# Side-chain replacements in a minibinder against a LytTR regulator

Target, a bacterial LytTR family transcriptional regulator: MFKLKLRQLKESDLGDVYLNKDDNASYVISDDISLFEKDKVNILISKETLPDVKRLINALNKDDDSNIVMFNTDKGTLRIFLQDIYYFQTYGNDLFLHTKNDKYEIKTTLYQLEELLKDRNFVRIGKATIVNIAKVTEIRTSFNAKLLLVLANKEQLEVMRSYVKSFKEFLKL

Starting minibinder, 65 residues: MSRREELKEELEDYEDLYEFFEEMKEKQKNGGNGIKFVYDEEDLEFFQELKEEFKEELKKEEKKQ

Folding the sequences together gives this model.
Amino acid sequence: MFKLKLRQLKESDLGDVYLNKDDNASYVISDDISLFEKDKVNILISKETLPDVKRLINALNKDDDSNIVMFNTDKGTLRIFLQDIYYFQTYGNDLFLHTKNDKYEIKTTLYQLEELLKDRNFVRIGKATIVNIAKVTEIRTSFNAKLLLVLANKEQLEVMRSYVKSFKEFLKL
Amino acid sequence: MSRREELKEELEDYEDLYEFFEEMKEKQKNGGNGIKFVYDEEDLEFFQELKEEFKEELKKEEKKQ
């Protein structure tokens, strides 16, 4: 949905905003007019306008129907924004969707989720776990050449050793 | 697999991971993706201990030759 082109500002300055990056995005966010693109909605950002642009990005994300996903549950259909999903994790034969403060049991598989969420900032970090990288605030080294992810809600998830290579490749995109 | 081969494989994984961290931290200085990359001090110590253990295994093999 968004293409980010920053010359002076850092992506970290946008902080907790969900950016669904897309090379074919209709919206360009830049701090330099020379980086604007033809036939796009170009949004000029500065340190002074950061709060207003963050609000605009959040509003655009909520108005985009492609950011809404639906899952079957025992209690009916769960409609949720991708930006509210922190991670998916299996427990036994059950699969849970985790948000900031809640979890929901959903009827699907991690394999089906990987296909559904392809190119949407979700990455598999273990046999049982898919994480939303937009919710990761810190990555630490961990024993046995593993990684520890710290999420925006302070939860911690481990990138299993056999998933570290693919995780690194995902981050280099 | 021998102990030396196990250590070599583990050290290669560690070296690759730490090189990746240095690359990501350098990008962070130039406007990275907003994720903080942190070396755990205890993991660093463990890495150094693995290096020393590998050196000791090489010495043991040299003495048996």

The site combines a target strand around Ile139 and Thr141, an exposed Phe143, and a helix bearing Arg161 and Lys168. The binder meets it with two helices and their connecting loop. Residues numbered above 100 are the target's; lower numbers are the binder's unless stated otherwise.

All structures and binding outcomes here come from computation, not measurement. Each step is made on and compared with the current lead, initially the starting design, and is carried forward only where stated.

## Step 1: Asp40Leu and Glu42Leu

Loop residue Asp40 forms a salt bridge with Arg140, and Glu42 in the second helix rests on Phe143. The pair of replacements is expected to reduce affinity sharply. Leu40 still touches Arg140 but cannot pair with its charge, and Leu42 only grazes Phe143. Exposed leucines probably offer little here.

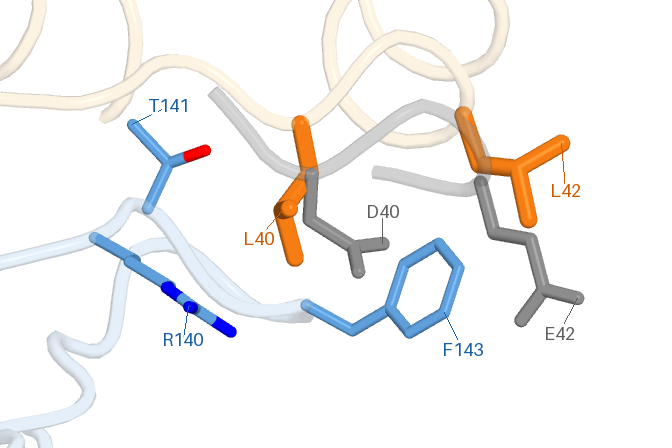
Asp40Leu and Glu42Leu near Arg140, Thr141 and Phe143, with old side chains gray, new ones orange and target residues blue. These views use one predicted model apiece and draw its polar contacts as dashes; the text goes by what most predictions agree on, which may be fewer bonds.

## Step 2: Gly31Ser

Gly31, in the loop, brushes the target's Lys10 and Glu11. Predicted affinity is essentially unchanged. Ser31 makes no lasting contact, suggesting a peripheral position.

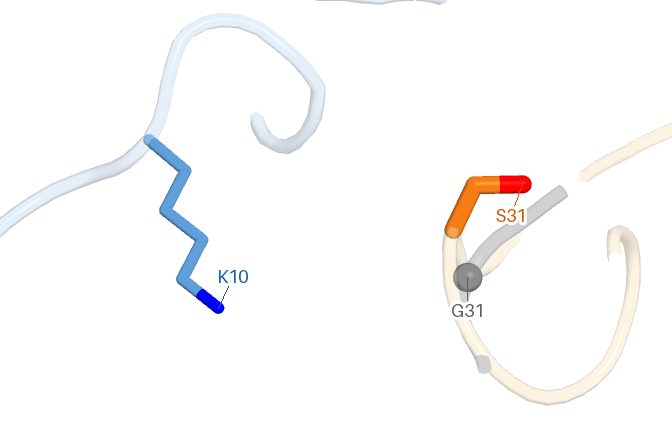
Gly31Ser near the target's Lys10.

## Step 3: Tyr18Leu and Asp43Leu

Tyr18 in the first helix leans on Thr141, while Asp43 in the second hydrogen-bonds to Thr141 and the Phe143 backbone. The predicted effect is strongly negative. No reliable binding mode emerges. Leucine cannot supply Asp43's hydrogen bonds, though losing Tyr18 may also matter.

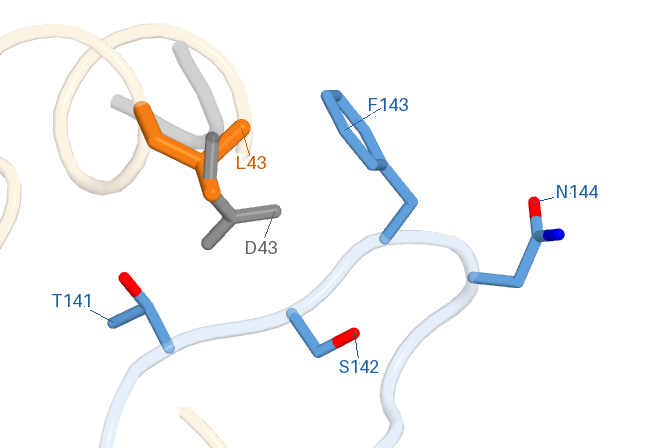
Asp43Leu beside Thr141, Ser142, Phe143 and Asn144.

## Step 4: Asp13His, Ile35Val and Phe46Tyr

Asp13 in the first helix pairs with Arg161, loop residue Ile35 contacts Ile133, Val136, Glu138 and Ile139, and Phe46 in the second helix meets Phe143. Together, the replacements are expected to reduce affinity. His13 gives up the salt bridge, which Glu10 takes over; the shorter Val35 loses Ile133 and Val136; and Tyr46 disengages. Thinner nonpolar packing is a plausible cause.

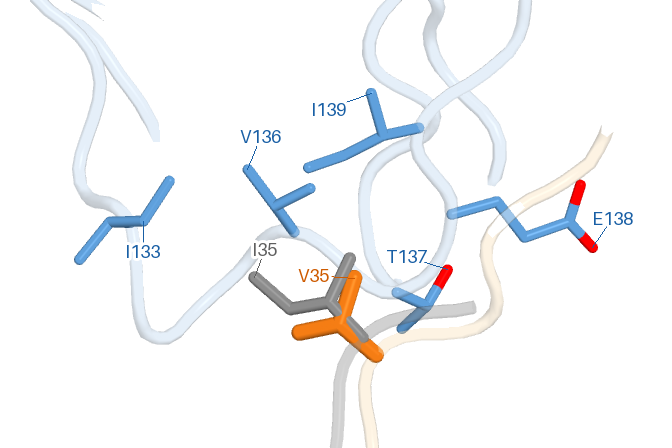
Ile35Val with Ile133, Val136, Glu138 and Ile139.

## Step 5: Asp16His, Phe21Val and Val38Arg

In the first helix, Asp16 skims Lys168 and Phe21 covers Ile139, Arg140, Thr141 and Leu147. Loop residue Val38 touches Glu138 and Arg140 and bonds through its backbone to Ile139 and Thr141. The predicted effect is neutral. In a shifted pose, His16 reaches Lys165 and Val21 nearly loses contact. Arg38 keeps the backbone bonds and pairs with Glu138, but sits near the like-charged Arg140. Gains and losses may cancel.

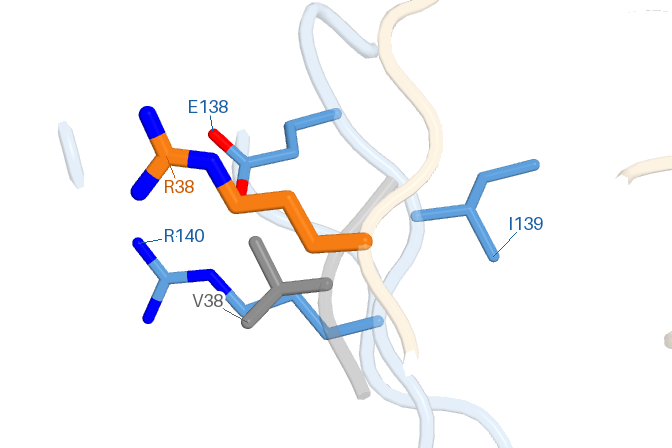
Val38Arg with Glu138, Ile139 and Arg140.

## Step 6: Glu23Ala, Lys36Pro and Phe46Gln

Glu23 in the first helix pairs with Lys172, loop residue Lys36 makes backbone hydrogen bonds with Thr137 and Ile139, and Phe46 lies on Phe143. This combination is expected to enhance affinity and becomes the current lead.

The binder resettles, with Ala23 against Leu173, Gln46 just reaching Asn144, and Glu10 replacing Asp13 as Arg161's salt-bridge partner. Pro36 touches the target's Ser12 and keeps the Ile139 bond. Proline may stiffen the loop usefully, but the individual contributions are unresolved.

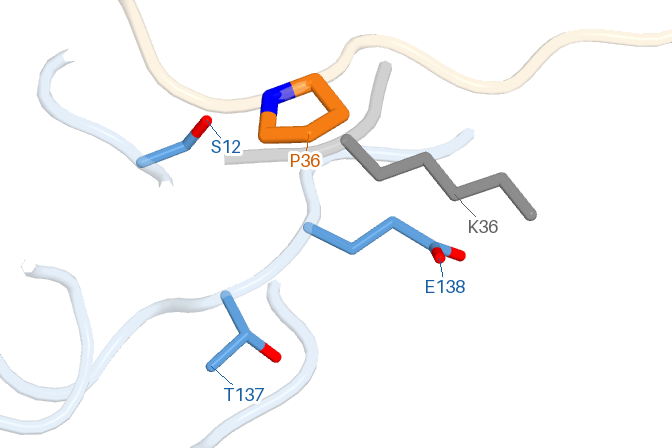
Lys36Pro near the target's Ser12, Thr137 and Glu138.

## Step 7: Phe20Ile

From the first helix, Phe20 nestles among Ile139, Leu147, Val164, Phe167, Lys168, Leu171 and Leu173. A large loss of affinity is predicted. Ile20 retains only Leu147, Val164 and Lys168. The smaller, branched side chain apparently cannot fill this hydrophobic pocket as the ring does.

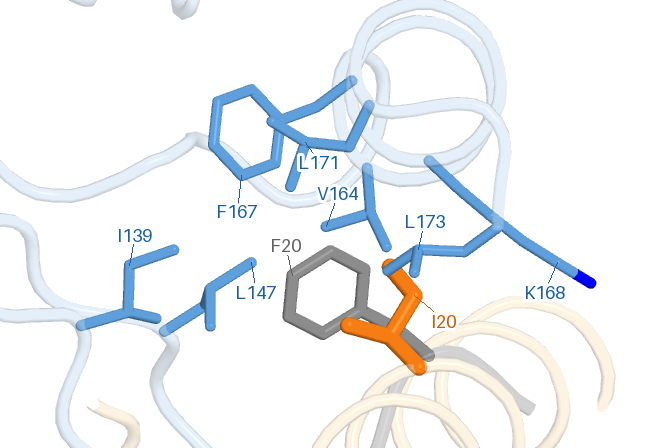
Phe20Ile among Ile139, Leu147, Val164, Phe167, Leu171 and Leu173.

## Step 8: Asn33Ala

Asn33, in the loop, shares a backbone hydrogen bond with the target's Glu11. The replacement is expected to leave affinity about the same. Ala33 has no persistent contact, so that bond seems dispensable.

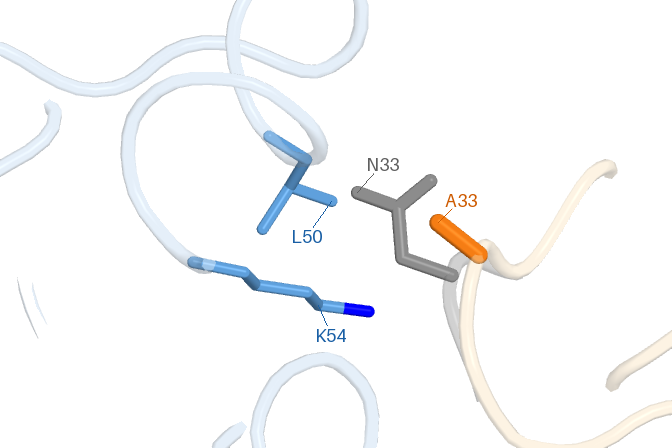
Asn33Ala near the target's Leu50 and Lys54, with the old binder overlaid on the new pose.

## Step 9: Phe20Asp, Pro36Asp and Val38Ile

Phe20 fills the hydrophobic pocket, while Pro36 and Val38 hold the loop against the target strand. The predicted effect is severely negative, and the binder cannot be placed with confidence. Burying a charge at position 20 is the likeliest cause, although the loop replacements may contribute.

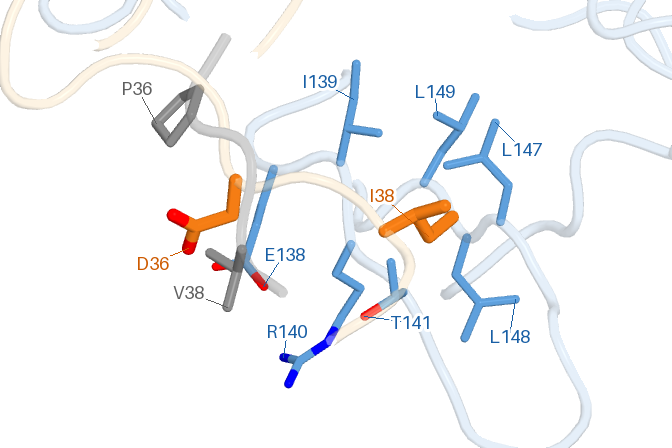
Val38Ile and Pro36Asp near Glu138 through Thr141, with the variant overlaid on the earlier pose.

## Step 10: Asp13Pro, Glu19Ala and Val38Met

Asp13 touches Arg161 and Ser162, Glu19 on the same helix pairs with Lys168, and Val38 lines the strand. These replacements are expected to lower affinity. Pro13 keeps only Arg161, Ala19 cannot form the salt bridge, and Met38 loses the Thr141 backbone bond. Proline may distort the helix, since Leu17 also leaves Arg161 and Val164.

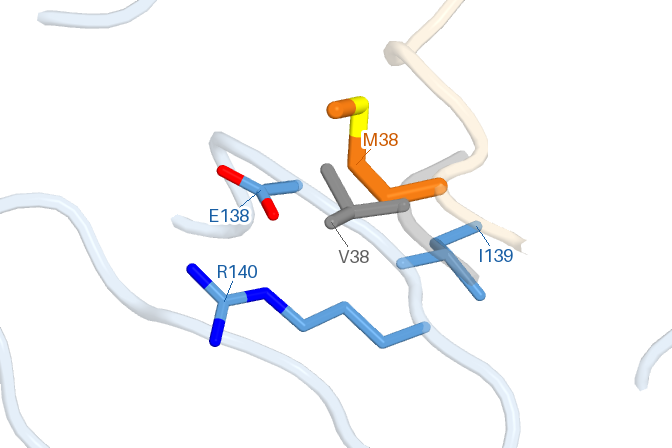
Val38Met with Glu138, Ile139 and Arg140.

## Step 11: Asp16Pro and Val38Thr

Asp16 rests against Lys165, and Val38 against Glu138 and Arg140. Modelled affinity falls steeply. Thr38 keeps the backbone bonds and hydrogen-bonds to Glu138, while Pro16 moves to Val164. Leu17 loses Leu147 and Glu19 loses its salt bridge, which suggests that proline disturbs the first helix.

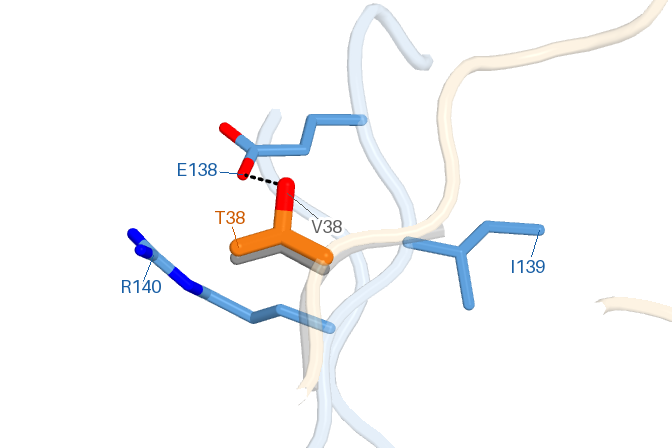
Val38Thr with Glu138, Ile139 and Arg140.

## Step 12: Val38Arg

Val38, lying across Glu138 and Arg140, is now replaced alone. No appreciable change in affinity is expected. Arg38 touches Glu138, this time without a salt bridge, and preserves both backbone partners. The main chain probably matters more than the side chain here.

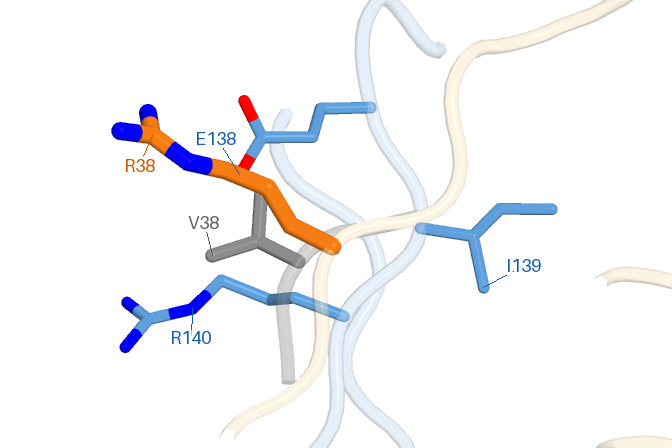
Val38Arg beside Glu138, Ile139 and Arg140.

## Step 13: Tyr14Arg and Lys27Glu

In the first helix, Tyr14 lies against Arg161 and Lys27 barely reaches Leu173. The predicted effect is negative. The pose changes, Arg14 contacts Ala145 instead, and Glu27 makes no stable contact. Repulsion between Arg14 and Arg161 could be responsible.

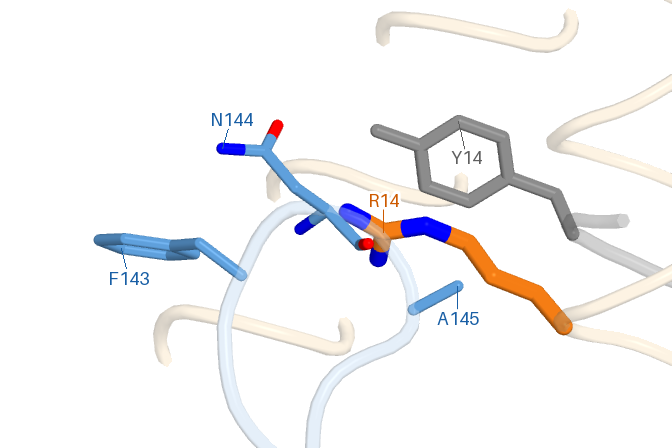
Tyr14Arg near Phe143, Asn144 and Ala145, with the old binder overlaid on the new pose.

## Step 14: Asp16Thr, Asn33Ile and Gln46Glu

Asp16 meets Lys165, Asn33 bonds to the target's Glu11 backbone, and Gln46 grazes Asn144. The set is expected to reduce affinity greatly. Thr16 adds Val164, Ile33 moves to Leu173, and Glu46 disengages. As the binder shifts, Tyr14 and Leu17 both leave Arg161, so the new nonpolar contacts may come at the first helix's expense.

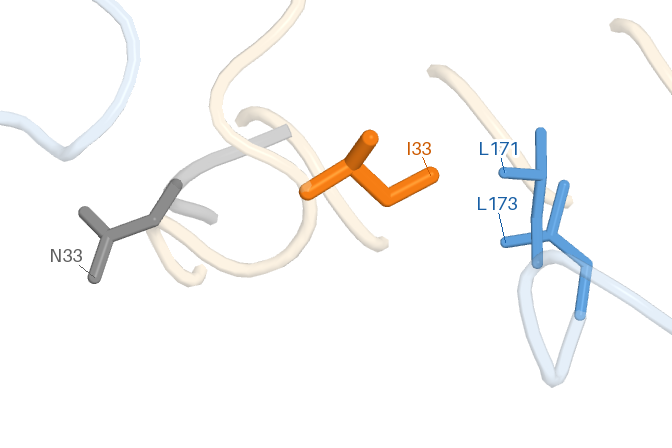
Asn33Ile near Leu171 and Leu173, with the old binder overlaid on the new pose.

## Step 15: Tyr39Glu and Asp43His

Loop residue Tyr39 touches Thr141, while Asp43 hydrogen-bonds to it and contacts Ser142. The predicted effect is positive, and this variant becomes the current lead.

Glu39 stays on Thr141. His43 keeps the hydrogen bond, adds others to the Thr141 and Ser142 backbone, and meets Phe143, as Glu42 and Gln46 now do. A polar ring plausibly suits this mix of backbone groups and aromatic surface, though Glu39 may share the credit.

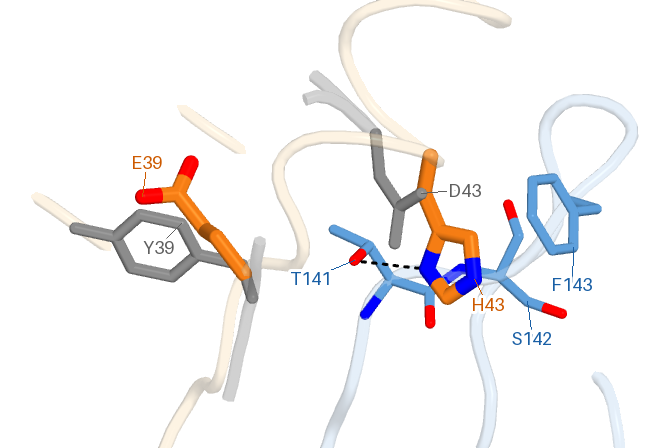
Asp43His and Tyr39Glu with Thr141, Ser142 and Phe143.

## Step 16: Ile35Leu and Phe37Trp

In the loop, Ile35 reaches Ile133, Val136, Glu138 and Ile139, and Phe37 covers Ile139 and Thr141. The pair is expected to reduce affinity substantially. Leu35 keeps only Ile139 and picks up Leu171, while Trp37 trades Thr141 for Arg140. Both remain hydrophobic, so shape is the probable problem.

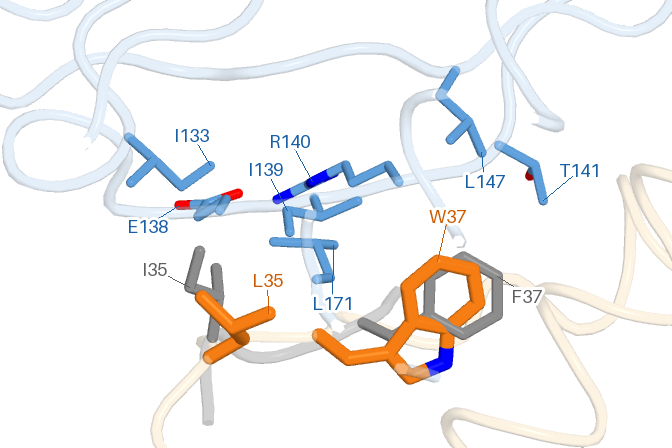
Ile35Leu and Phe37Trp with Ile133, Ile139, Arg140, Thr141 and Leu171.

## Step 17: Asp13Glu

Asp13 touches Arg161 and Ser162 without forming a salt bridge. The replacement is expected to enhance affinity and becomes the current lead. Glu13 keeps both contacts and pairs with Arg161, although Glu19 loses its bridge to Lys168 and Glu39 leaves Thr141. The extra methylene probably brings the charge within reach in this pose.

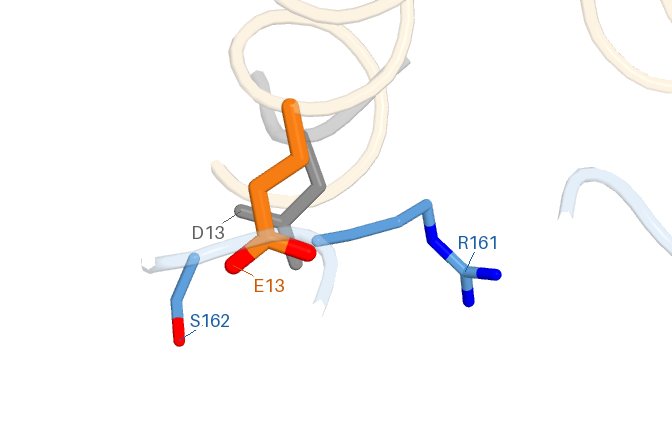
Asp13Glu with Arg161 and Ser162.

## The final design

The best design overall: MSRREELKEELEEYEDLYEFFEAMKEKQKNGGNGIPFVEDEEHLEQFQELKEEFKEELKKEEKKQ

It carries Asp13Glu, Glu23Ala, Lys36Pro, Tyr39Glu, Asp43His and Phe46Gln. Its interface is modelled with confidence, and its predicted affinity is far above the starting design's.

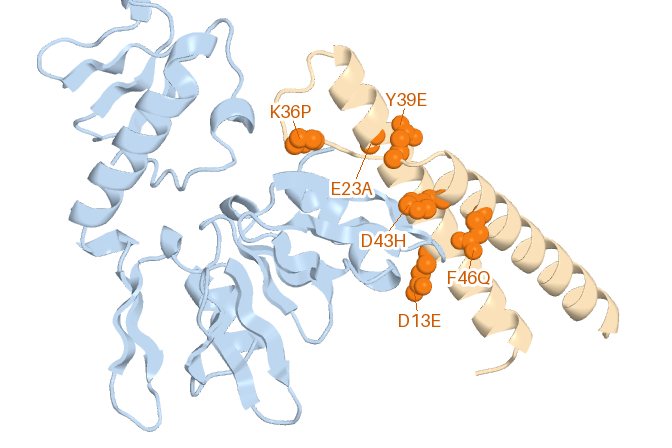
The final complex, with the target pale blue, the binder pale orange and side chains that differ from the start as orange spheres.

## What this target wants

The predictions favor an aromatic ring at binder position 20, filling the pocket around Leu147, Val164 and Phe167, with Leu17 alongside. They favor a loop whose backbone pairs with Ile139 and Thr141, flanked by Ile35 and Phe37. Position 38 accepts valine or arginine, and positions 31 and 33 tolerate small replacements.

At the edges, the models prefer glutamates at 10 and 13 facing Arg161, with Tyr14 nearby, and a hydrogen-bonding residue at 43, notably histidine, against Thr141 through Phe143.

The clearest thing to avoid is shrinking Phe20. Evidence from combined replacements also argues against a charge in that pocket, proline at 13 or 16, arginine at 14, reshaping Ile35 and Phe37, and leucine in place of the polar residues at 40, 42 and 43.